Redesigning a minibinder against glutaredoxin

Target, glutaredoxin: MAKVEIYTTPFCPYCERAKALLARKGIAFEEKDAPHGSQARRDAIERSGGRTTVPQIFIDGRAVGGSDDLAALERAGKLDALLTGQSGSP

Starting binder: SRRRRALVKEMRAQLKEQEPRVAQLPPELAARIRRKARALKRILARIGDVSPAEFERVERRAKALMFVIAERIPN

Computed backbone of the complex, before any changes:
């Protein structure tokens, strides 16, 4: 199973959408509280290559983007492979 | 209190962050979103002055407005 990290804040509907998508797929994720001005928020900006918003989602350390990006991967049929079938050697 | 100030600070930051995206919405939707944002800003201006008994209710109303605003804006 891939390692999934998501940077969020407590009142972030996009964050809730991203988490709901992951939950529907049965995927555990590490949630990192990243309010404006926090170190976690600065980490998310740096790791994403400059994106300043939440959520910021990382799968196996790779920046996926935000809620819309995650949903686009799911619509394209690409998300399951990232989360399960490509995470380890058979 | 420190908790109230942190809430206000974060919600104001999110409203500012969303503003460029509101400008990209259809004009009628942008107008509705801006009205809700103004209502939220009024709540945030006074939430530090409400009694502790009222704070949780006012906080829930502020969060509900933030959620409605964000539902209409791409991210």
């Amino acid at each position: 199973m891939a390692k999934v990290e998501i940077y969020t804040t407590p009142f972030c509907p996009y964050c809730e959408r991203a988490k709901a998508l992951l939950a529907r797929k049965g995927i555990a994720f590490e949630e990192k509280d990243a309010p404006h001005g926090s170190q976690a928020r600065r980490d998310a900006i740096e790791r994403s290559g400059g994106r300043t918003t939440v959520p910021q989602i990382f799968i196996d350390g790779r920046a996926v983007g935000g809620s819309d990006d995650l949903a686009a991967l799911e619509r394209a049929g690409k998300l399951d492979a990232l989360l399960t079938g490509q995470s380890g050697s058979p | 209190s420190r908790r109230r100030r942190a809430l206000v600070k974060e919600m104001r930051a999110q409203l500012k962050e969303q503003e460029p995206r509101v400008a990209q919405l259809p004009p009628e939707l942008a107008a509705r979103i801006r009205r809700k944002a103004r209502a939220l800003k009024r709540i945030l201006a006074r939430i530090g002055d409400v009694s502790p008994a009222e704070f949780e209710r006012v906080e829930r109303r502020a969060k509900a407005l933030m959620f409605v605003i964000a539902e209409r804006i791409p991210n």

All structures and binding changes here are computed predictions, with no measurement to confirm them.

Step 1. Q: True or false: changing the binder's Phe67 to Ser and Asn75 to Tyr strengthens predicted binding. A: False; predicted binding gets weaker. Position 67 is in helix 3 and position 75 ends the tail. Neither design can be placed reliably on the target, so contacts cannot explain the loss. The starting binder remains the parent, the best design so far, on which the next step builds.

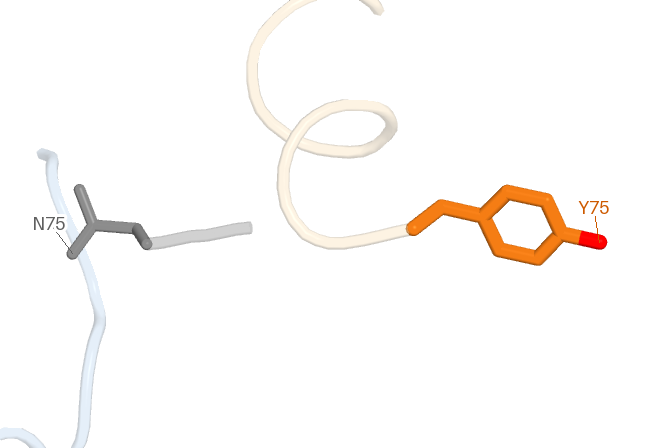
Binder Asn75 to Tyr, with the old binder laid onto the new pose, the old side chain gray and the new one orange; target residues, blue in close-ups, are too distant to appear. Only one of the repeated predictions is pictured each time, with dashes for its possible hydrogen bonds; the text follows the consensus of the predictions, so the two can differ.

Step 2. Q: Would you expect Glu71 to Ala to loosen this binder's modelled hold? A: No, the modelled hold is about the same. Removing this helix 3 charge leaves the binding geometry uncertain, and the parent stays.

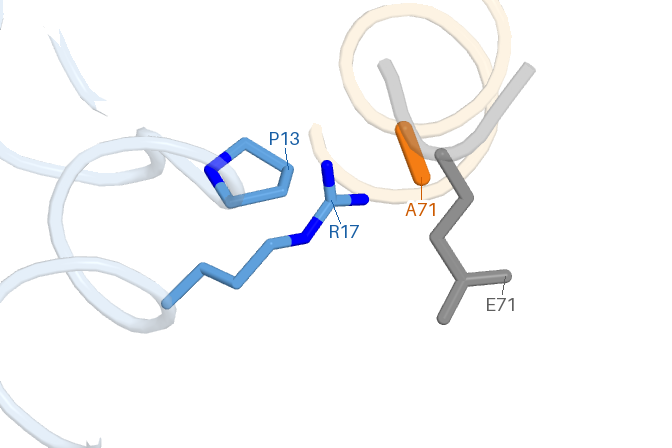
Binder Glu71 to Ala, with target Pro13 and Arg17.

Step 3. Q: True or false: Glu17 to Leu in the binder would boost its predicted affinity. A: False; predicted affinity goes down, so Glu17 stays. The acidic group may be useful at this helix 1 position, but neither structure is certain enough to identify a partner.

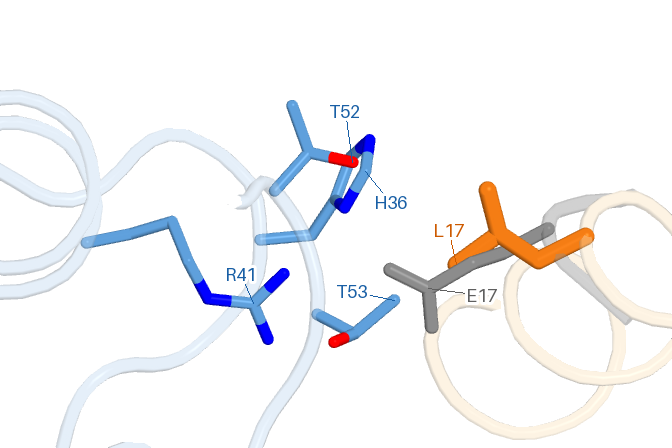
Binder Glu17 to Leu, with target His36, Arg41, Thr52 and Thr53.

Step 4. Q: How does computed binding shift, if at all, with Ile33 to Val in the binder? A: Computed binding hardly shifts. Trimming a carbon from this helix 2 side chain leaves the interface unresolved, and the replacement is dropped.

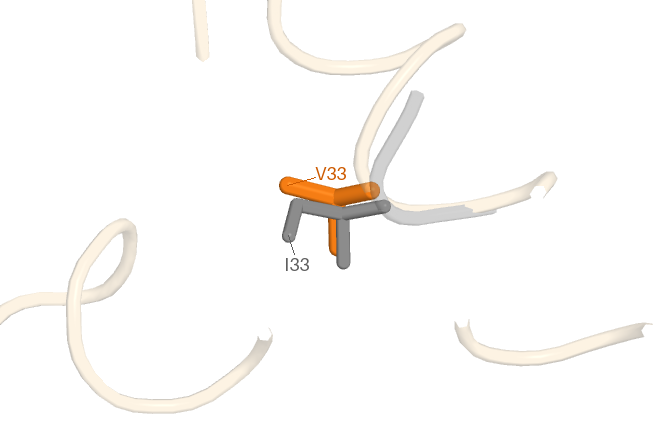
Binder Ile33 to Val, with no target residue near enough to draw.

Step 5. Q: True or false: changing the binder's Glu10 to Trp strengthens predicted binding. A: False; predicted binding weakens, and the parent stays. A bulky aromatic group replaces an acid in helix 1, but without dependable contacts we cannot tell whether size or charge matters.

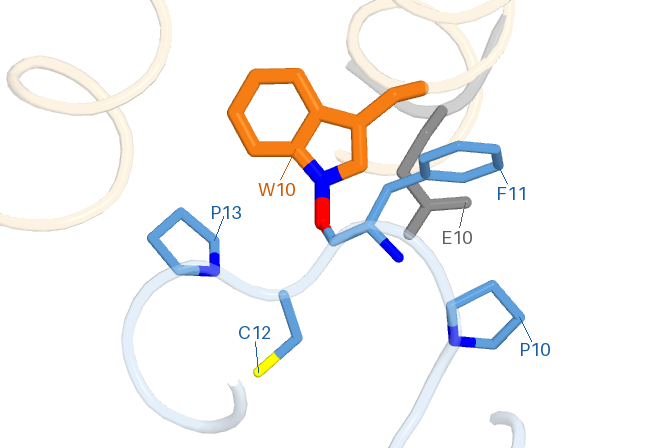
Binder Glu10 to Trp, with the old binder laid onto the new pose beside target Pro10, Phe11, Cys12 and Pro13.

Step 6. Q: Would you expect Val58 to Leu and Phe67 to Arg to loosen the binder's modelled hold? A: No, the modelled hold is essentially unchanged. Helix 3 gains a larger aliphatic side chain and trades a ring for a positive charge, yet no clear binding arrangement emerges. Neither replacement is kept.

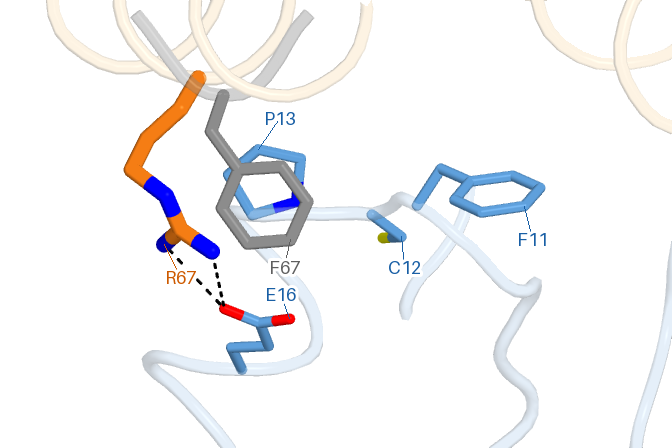
Binder Phe67 to Arg, with target Phe11, Cys12, Pro13 and Glu16.

Step 7. Q: True or false: Ala13 to Asn, Arg21 to His, Ile73 to Met and Asn75 to Val would boost the binder's predicted affinity. A: False; predicted affinity stays about level. These replacements, in helix 1 and the tail, leave the binder's placement in doubt, with no contacts to interpret. The parent stands.

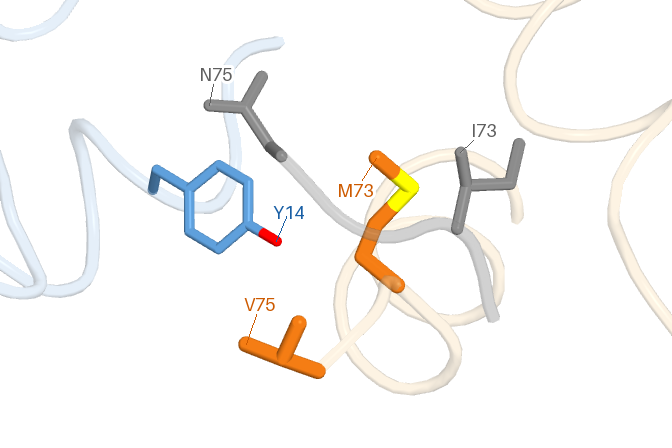
Binder Asn75 to Val and Ile73 to Met, with the old binder laid onto the new pose beside target Tyr14.

Step 8. Q: Can you tell how computed binding shifts, if at all, with the binder replacements Leu7 to Tyr, Glu17 to Asp, Ala70 to Val and Pro74 to Ala? A: Computed binding shifts downward, and all four are dropped. They span helix 1, helix 3 and the tail, and with no trustworthy interface, none can be singled out.

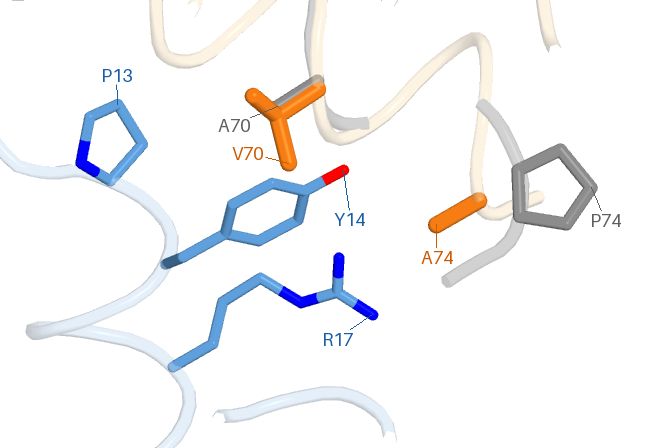
Binder Ala70 to Val and Pro74 to Ala, with the old binder laid onto the new pose beside target Pro13, Tyr14 and Arg17.

Step 9. Q: True or false: changing the binder's Ala13 to Gly, Gln18 to Met, Lys63 to Ile and Phe67 to Arg strengthens predicted binding. A: True, predicted binding improves greatly, and this becomes the parent. The previously uncertain complex now has a well-defined interface. In helix 1, Met18 rests against target Tyr14, while Gly13 just grazes target His36. In helix 3, Ile63 meets target Phe11 and Arg67 lies against target Pro13. Methionine and isoleucine plausibly suit those aromatic rings better than polar glutamine and lysine, but no replacement is isolated here. Arg67 also appears in step 6 without a gain, so it is unlikely to suffice alone.

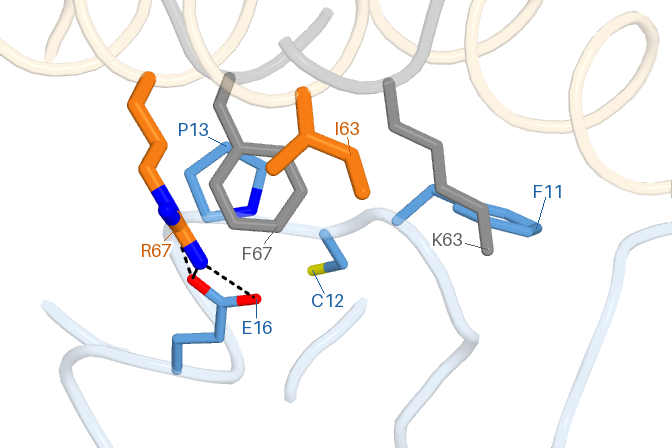
Binder Phe67 to Arg and Lys63 to Ile, with target Phe11, Cys12, Pro13 and Glu16.

Step 10. Q: Would you expect Glu17 to Asn to loosen this binder's modelled hold? A: Yes, the modelled hold loosens sharply. In the parent, Glu17 forms a salt bridge with target Arg41, hydrogen bonds to target His36 and sits against target Thr53. With Asn, the binder's placement becomes uncertain again. The shorter, neutral amide cannot form a salt bridge, a likely cause that also fits the loss with Leu in step 3. Glu17 stays.

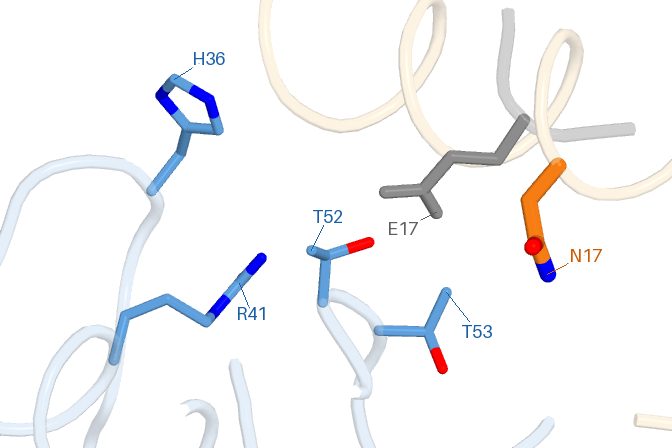
Binder Glu17 to Asn, with target His36, Arg41, Thr52 and Thr53.

Step 11. Q: True or false: Ala6 to Val, Leu7 to Glu, Glu10 to Gln and Arg67 to Leu would boost the binder's predicted affinity. A: False; predicted affinity falls steeply, and the parent stays. In its first helix, Ala6 skims target Phe11 and Leu7 leans on that ring. Its Glu10 fits against target Thr9, Pro35 and His36, hydrogen bonding to the histidine's side chain and backbone, while its Arg67 meets target Pro13. The variant has no reliable interface. A charge beside the aromatic ring or the loss of the acid at binder position 10 could each hurt, but the effects cannot be separated.

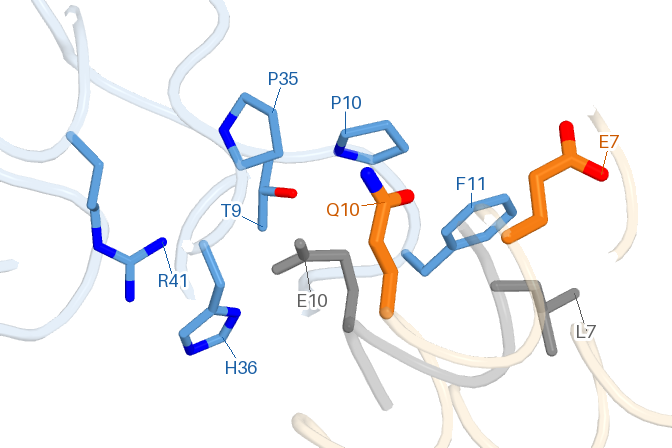
Binder Glu10 to Gln and Leu7 to Glu, laid onto the parent's pose, with target Thr9, Pro10, Phe11, Pro35, His36 and Arg41.

Step 12. Q: How does computed binding shift, if at all, with Gln14 to Leu, Glu17 to Thr, Pro74 to Leu and Asn75 to His in the binder? A: Computed binding shifts far downward, and the binding geometry becomes unclear. The parent's Gln14, in helix 1, touches target Cys12 and hydrogen bonds to the backbone of target Phe11, a bond leucine's side chain cannot make. Its Asn75 rests on target Tyr14 and hydrogen bonds with target Ser67 and Asp68, whereas its Pro74 makes only glancing contact. Thr17 also gives up the salt bridge to target Arg41. Several lost polar contacts may add up, and the parent stays.

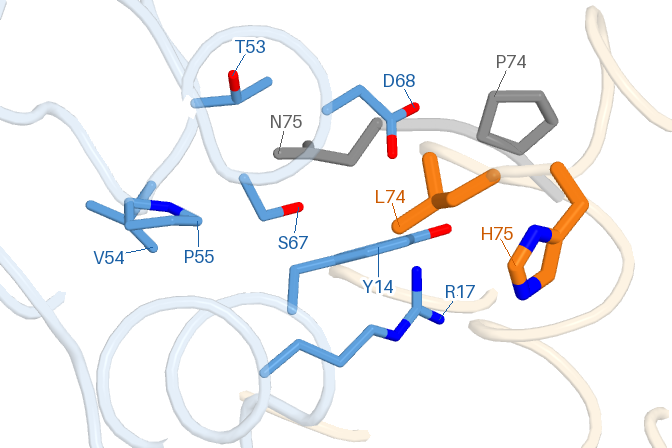
Binder Asn75 to His and Pro74 to Leu, laid onto the parent's pose, with target residues including Tyr14, Arg17, Ser67 and Asp68.

Step 13. Q: True or false: changing the binder's Ile73 to Val strengthens predicted binding. A: True, predicted binding improves greatly, and Val73 joins the parent. Before and after, this tail residue hydrogen bonds to target Tyr14 through its own backbone, so the contacts do not explain the gain. The smaller side chain might let the tail settle more easily.

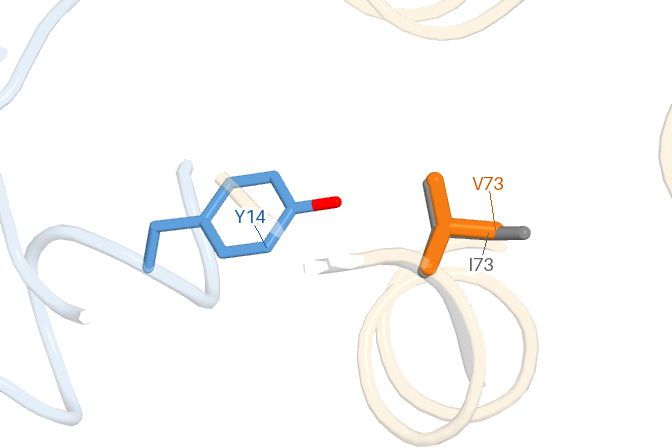
Binder Ile73 to Val, with target Tyr14.

Step 14. Q: Would you expect Glu59 to Lys to loosen the binder's modelled hold? A: Yes, the modelled hold loosens, so Glu59 stays. Either residue at this helix 3 position only brushes target Phe11, but in the variant, binder Arg3 loses its contact with that ring. The charge reversal may act indirectly, by disturbing the positively charged arginine.

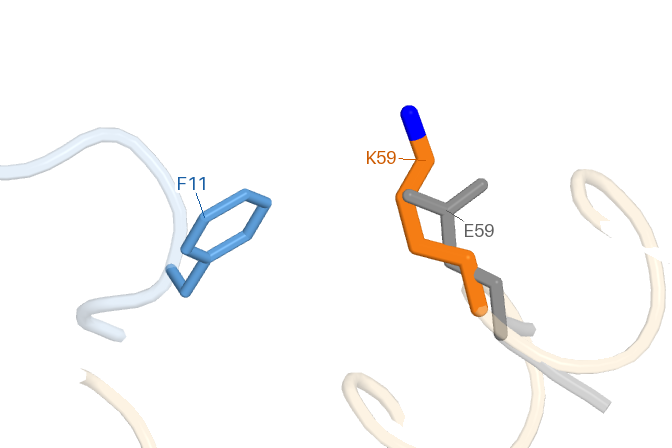
Binder Glu59 to Lys, with target Phe11.

Step 15. Q: True or false: Pro52 to Asp and Glu71 to Ala would boost the binder's predicted affinity. A: False; predicted affinity stays about level, and neither is kept. Both lie in helix 3. Before and after, position 52 makes no lasting target contact and position 71 only grazes target Arg17. Despite their opposite charges, binder Glu71 seems to gain little from that arginine.

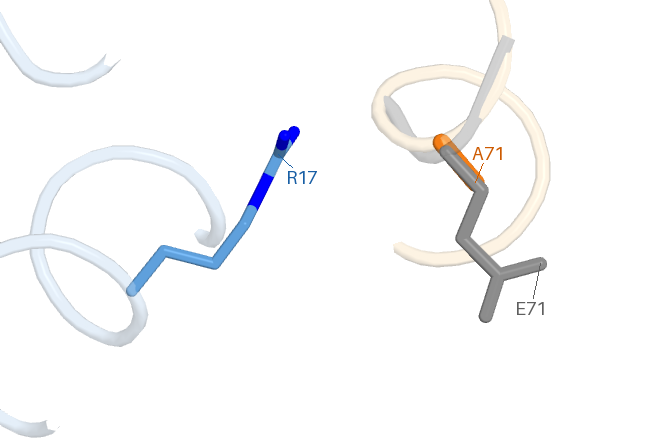
Binder Glu71 to Ala, with target Arg17.

Step 16. Q: Can you tell how computed binding shifts, if at all, with Ala6 to Val and Val58 to Leu in the binder? A: Computed binding shifts upward, and both join the parent. Where Ala6 scarcely reaches target Phe11, Val6 nestles against target Pro10 and Phe11. Position 58 has no steady target contact in either design. Fuller nonpolar packing by Val6 is the likelier explanation, though an indirect contribution from Leu58 remains possible. In step 11, the accompanying replacements may mask any benefit from Val6.

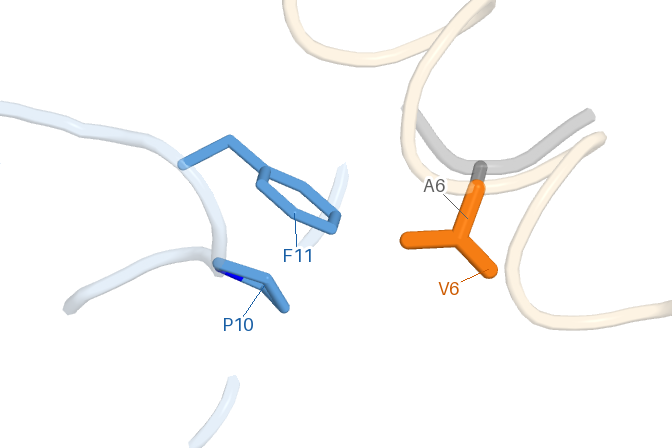
Binder Ala6 to Val, with target Pro10 and Phe11.

Step 17. Q: True or false: changing the binder's Lys9 to Arg, Glu10 to Lys, Glu17 to Pro and Arg67 to Glu strengthens predicted binding. A: False; predicted binding gets much weaker, with no dependable interface left. The parent's Lys9, Glu10 and Glu17 all hydrogen bond to target His36 from helix 1, and its Arg67 contacts target Pro13. The variant reverses two charges, removes the partner of target Arg41 and puts proline, a helix breaker, into helix 1. Any of these could contribute, and the parent stays.

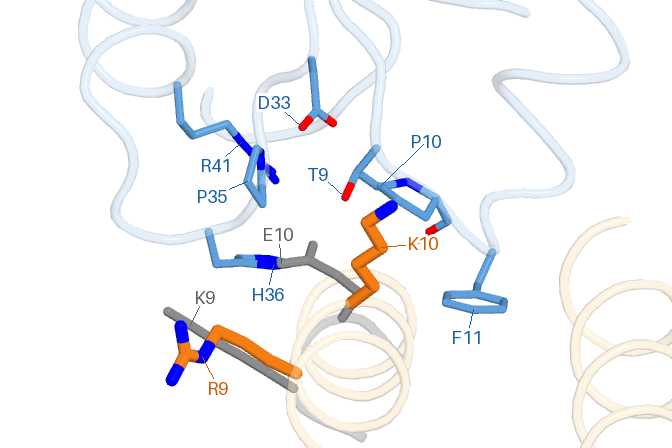
Binder Glu10 to Lys and Lys9 to Arg, laid onto the parent's pose, with target residues including Thr9, Asp33, Pro35, His36 and Arg41.

The best design comes from step 16 and is predicted to bind far better than the start. It carries Ala6 to Val, Ala13 to Gly, Gln18 to Met, Val58 to Leu, Lys63 to Ile, Phe67 to Arg and Ile73 to Val.

Final binder: SRRRRVLVKEMRGQLKEMEPRVAQLPPELAARIRRKARALKRILARIGDVSPAEFERLERRAIALMRVIAERVPN

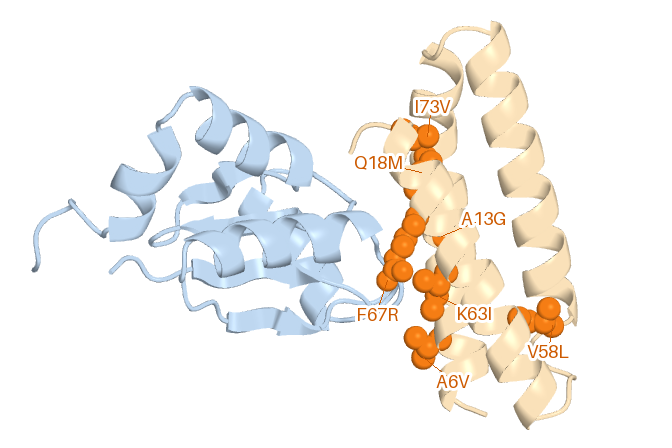
The final complex, with the target pale blue, the binder pale orange and side chains that differ from the start as orange spheres.

So what does glutaredoxin want from a binder? The predictions favor largely nonpolar contact with its Pro10, Phe11, Pro13 and Tyr14. Binder Val6, Leu7, Met11 and Ile63 gather around target Phe11, joined by binder Arg3. Binder Met66, Arg67 and Ala70 cover target Pro13, and binder Met18 meets target Tyr14.

Beside that patch, the predictions favor specific polar partners. The clearest is glutamate at binder position 17, long and charged enough to reach target His36 and pair with target Arg41. Binder Lys9, Glu10, Gln14 and Asn75 add hydrogen bonds, though their individual worth is less certain. At binder position 73, valine is strongly favored over isoleucine.

The predictions argue against replacing binder Glu10 or Glu17, since every variant that does so fares worse, and against lysine at binder position 59. An acid at binder position 7 and the loss of Gln14 or Asn75 also look risky, although that evidence comes only from combined replacements.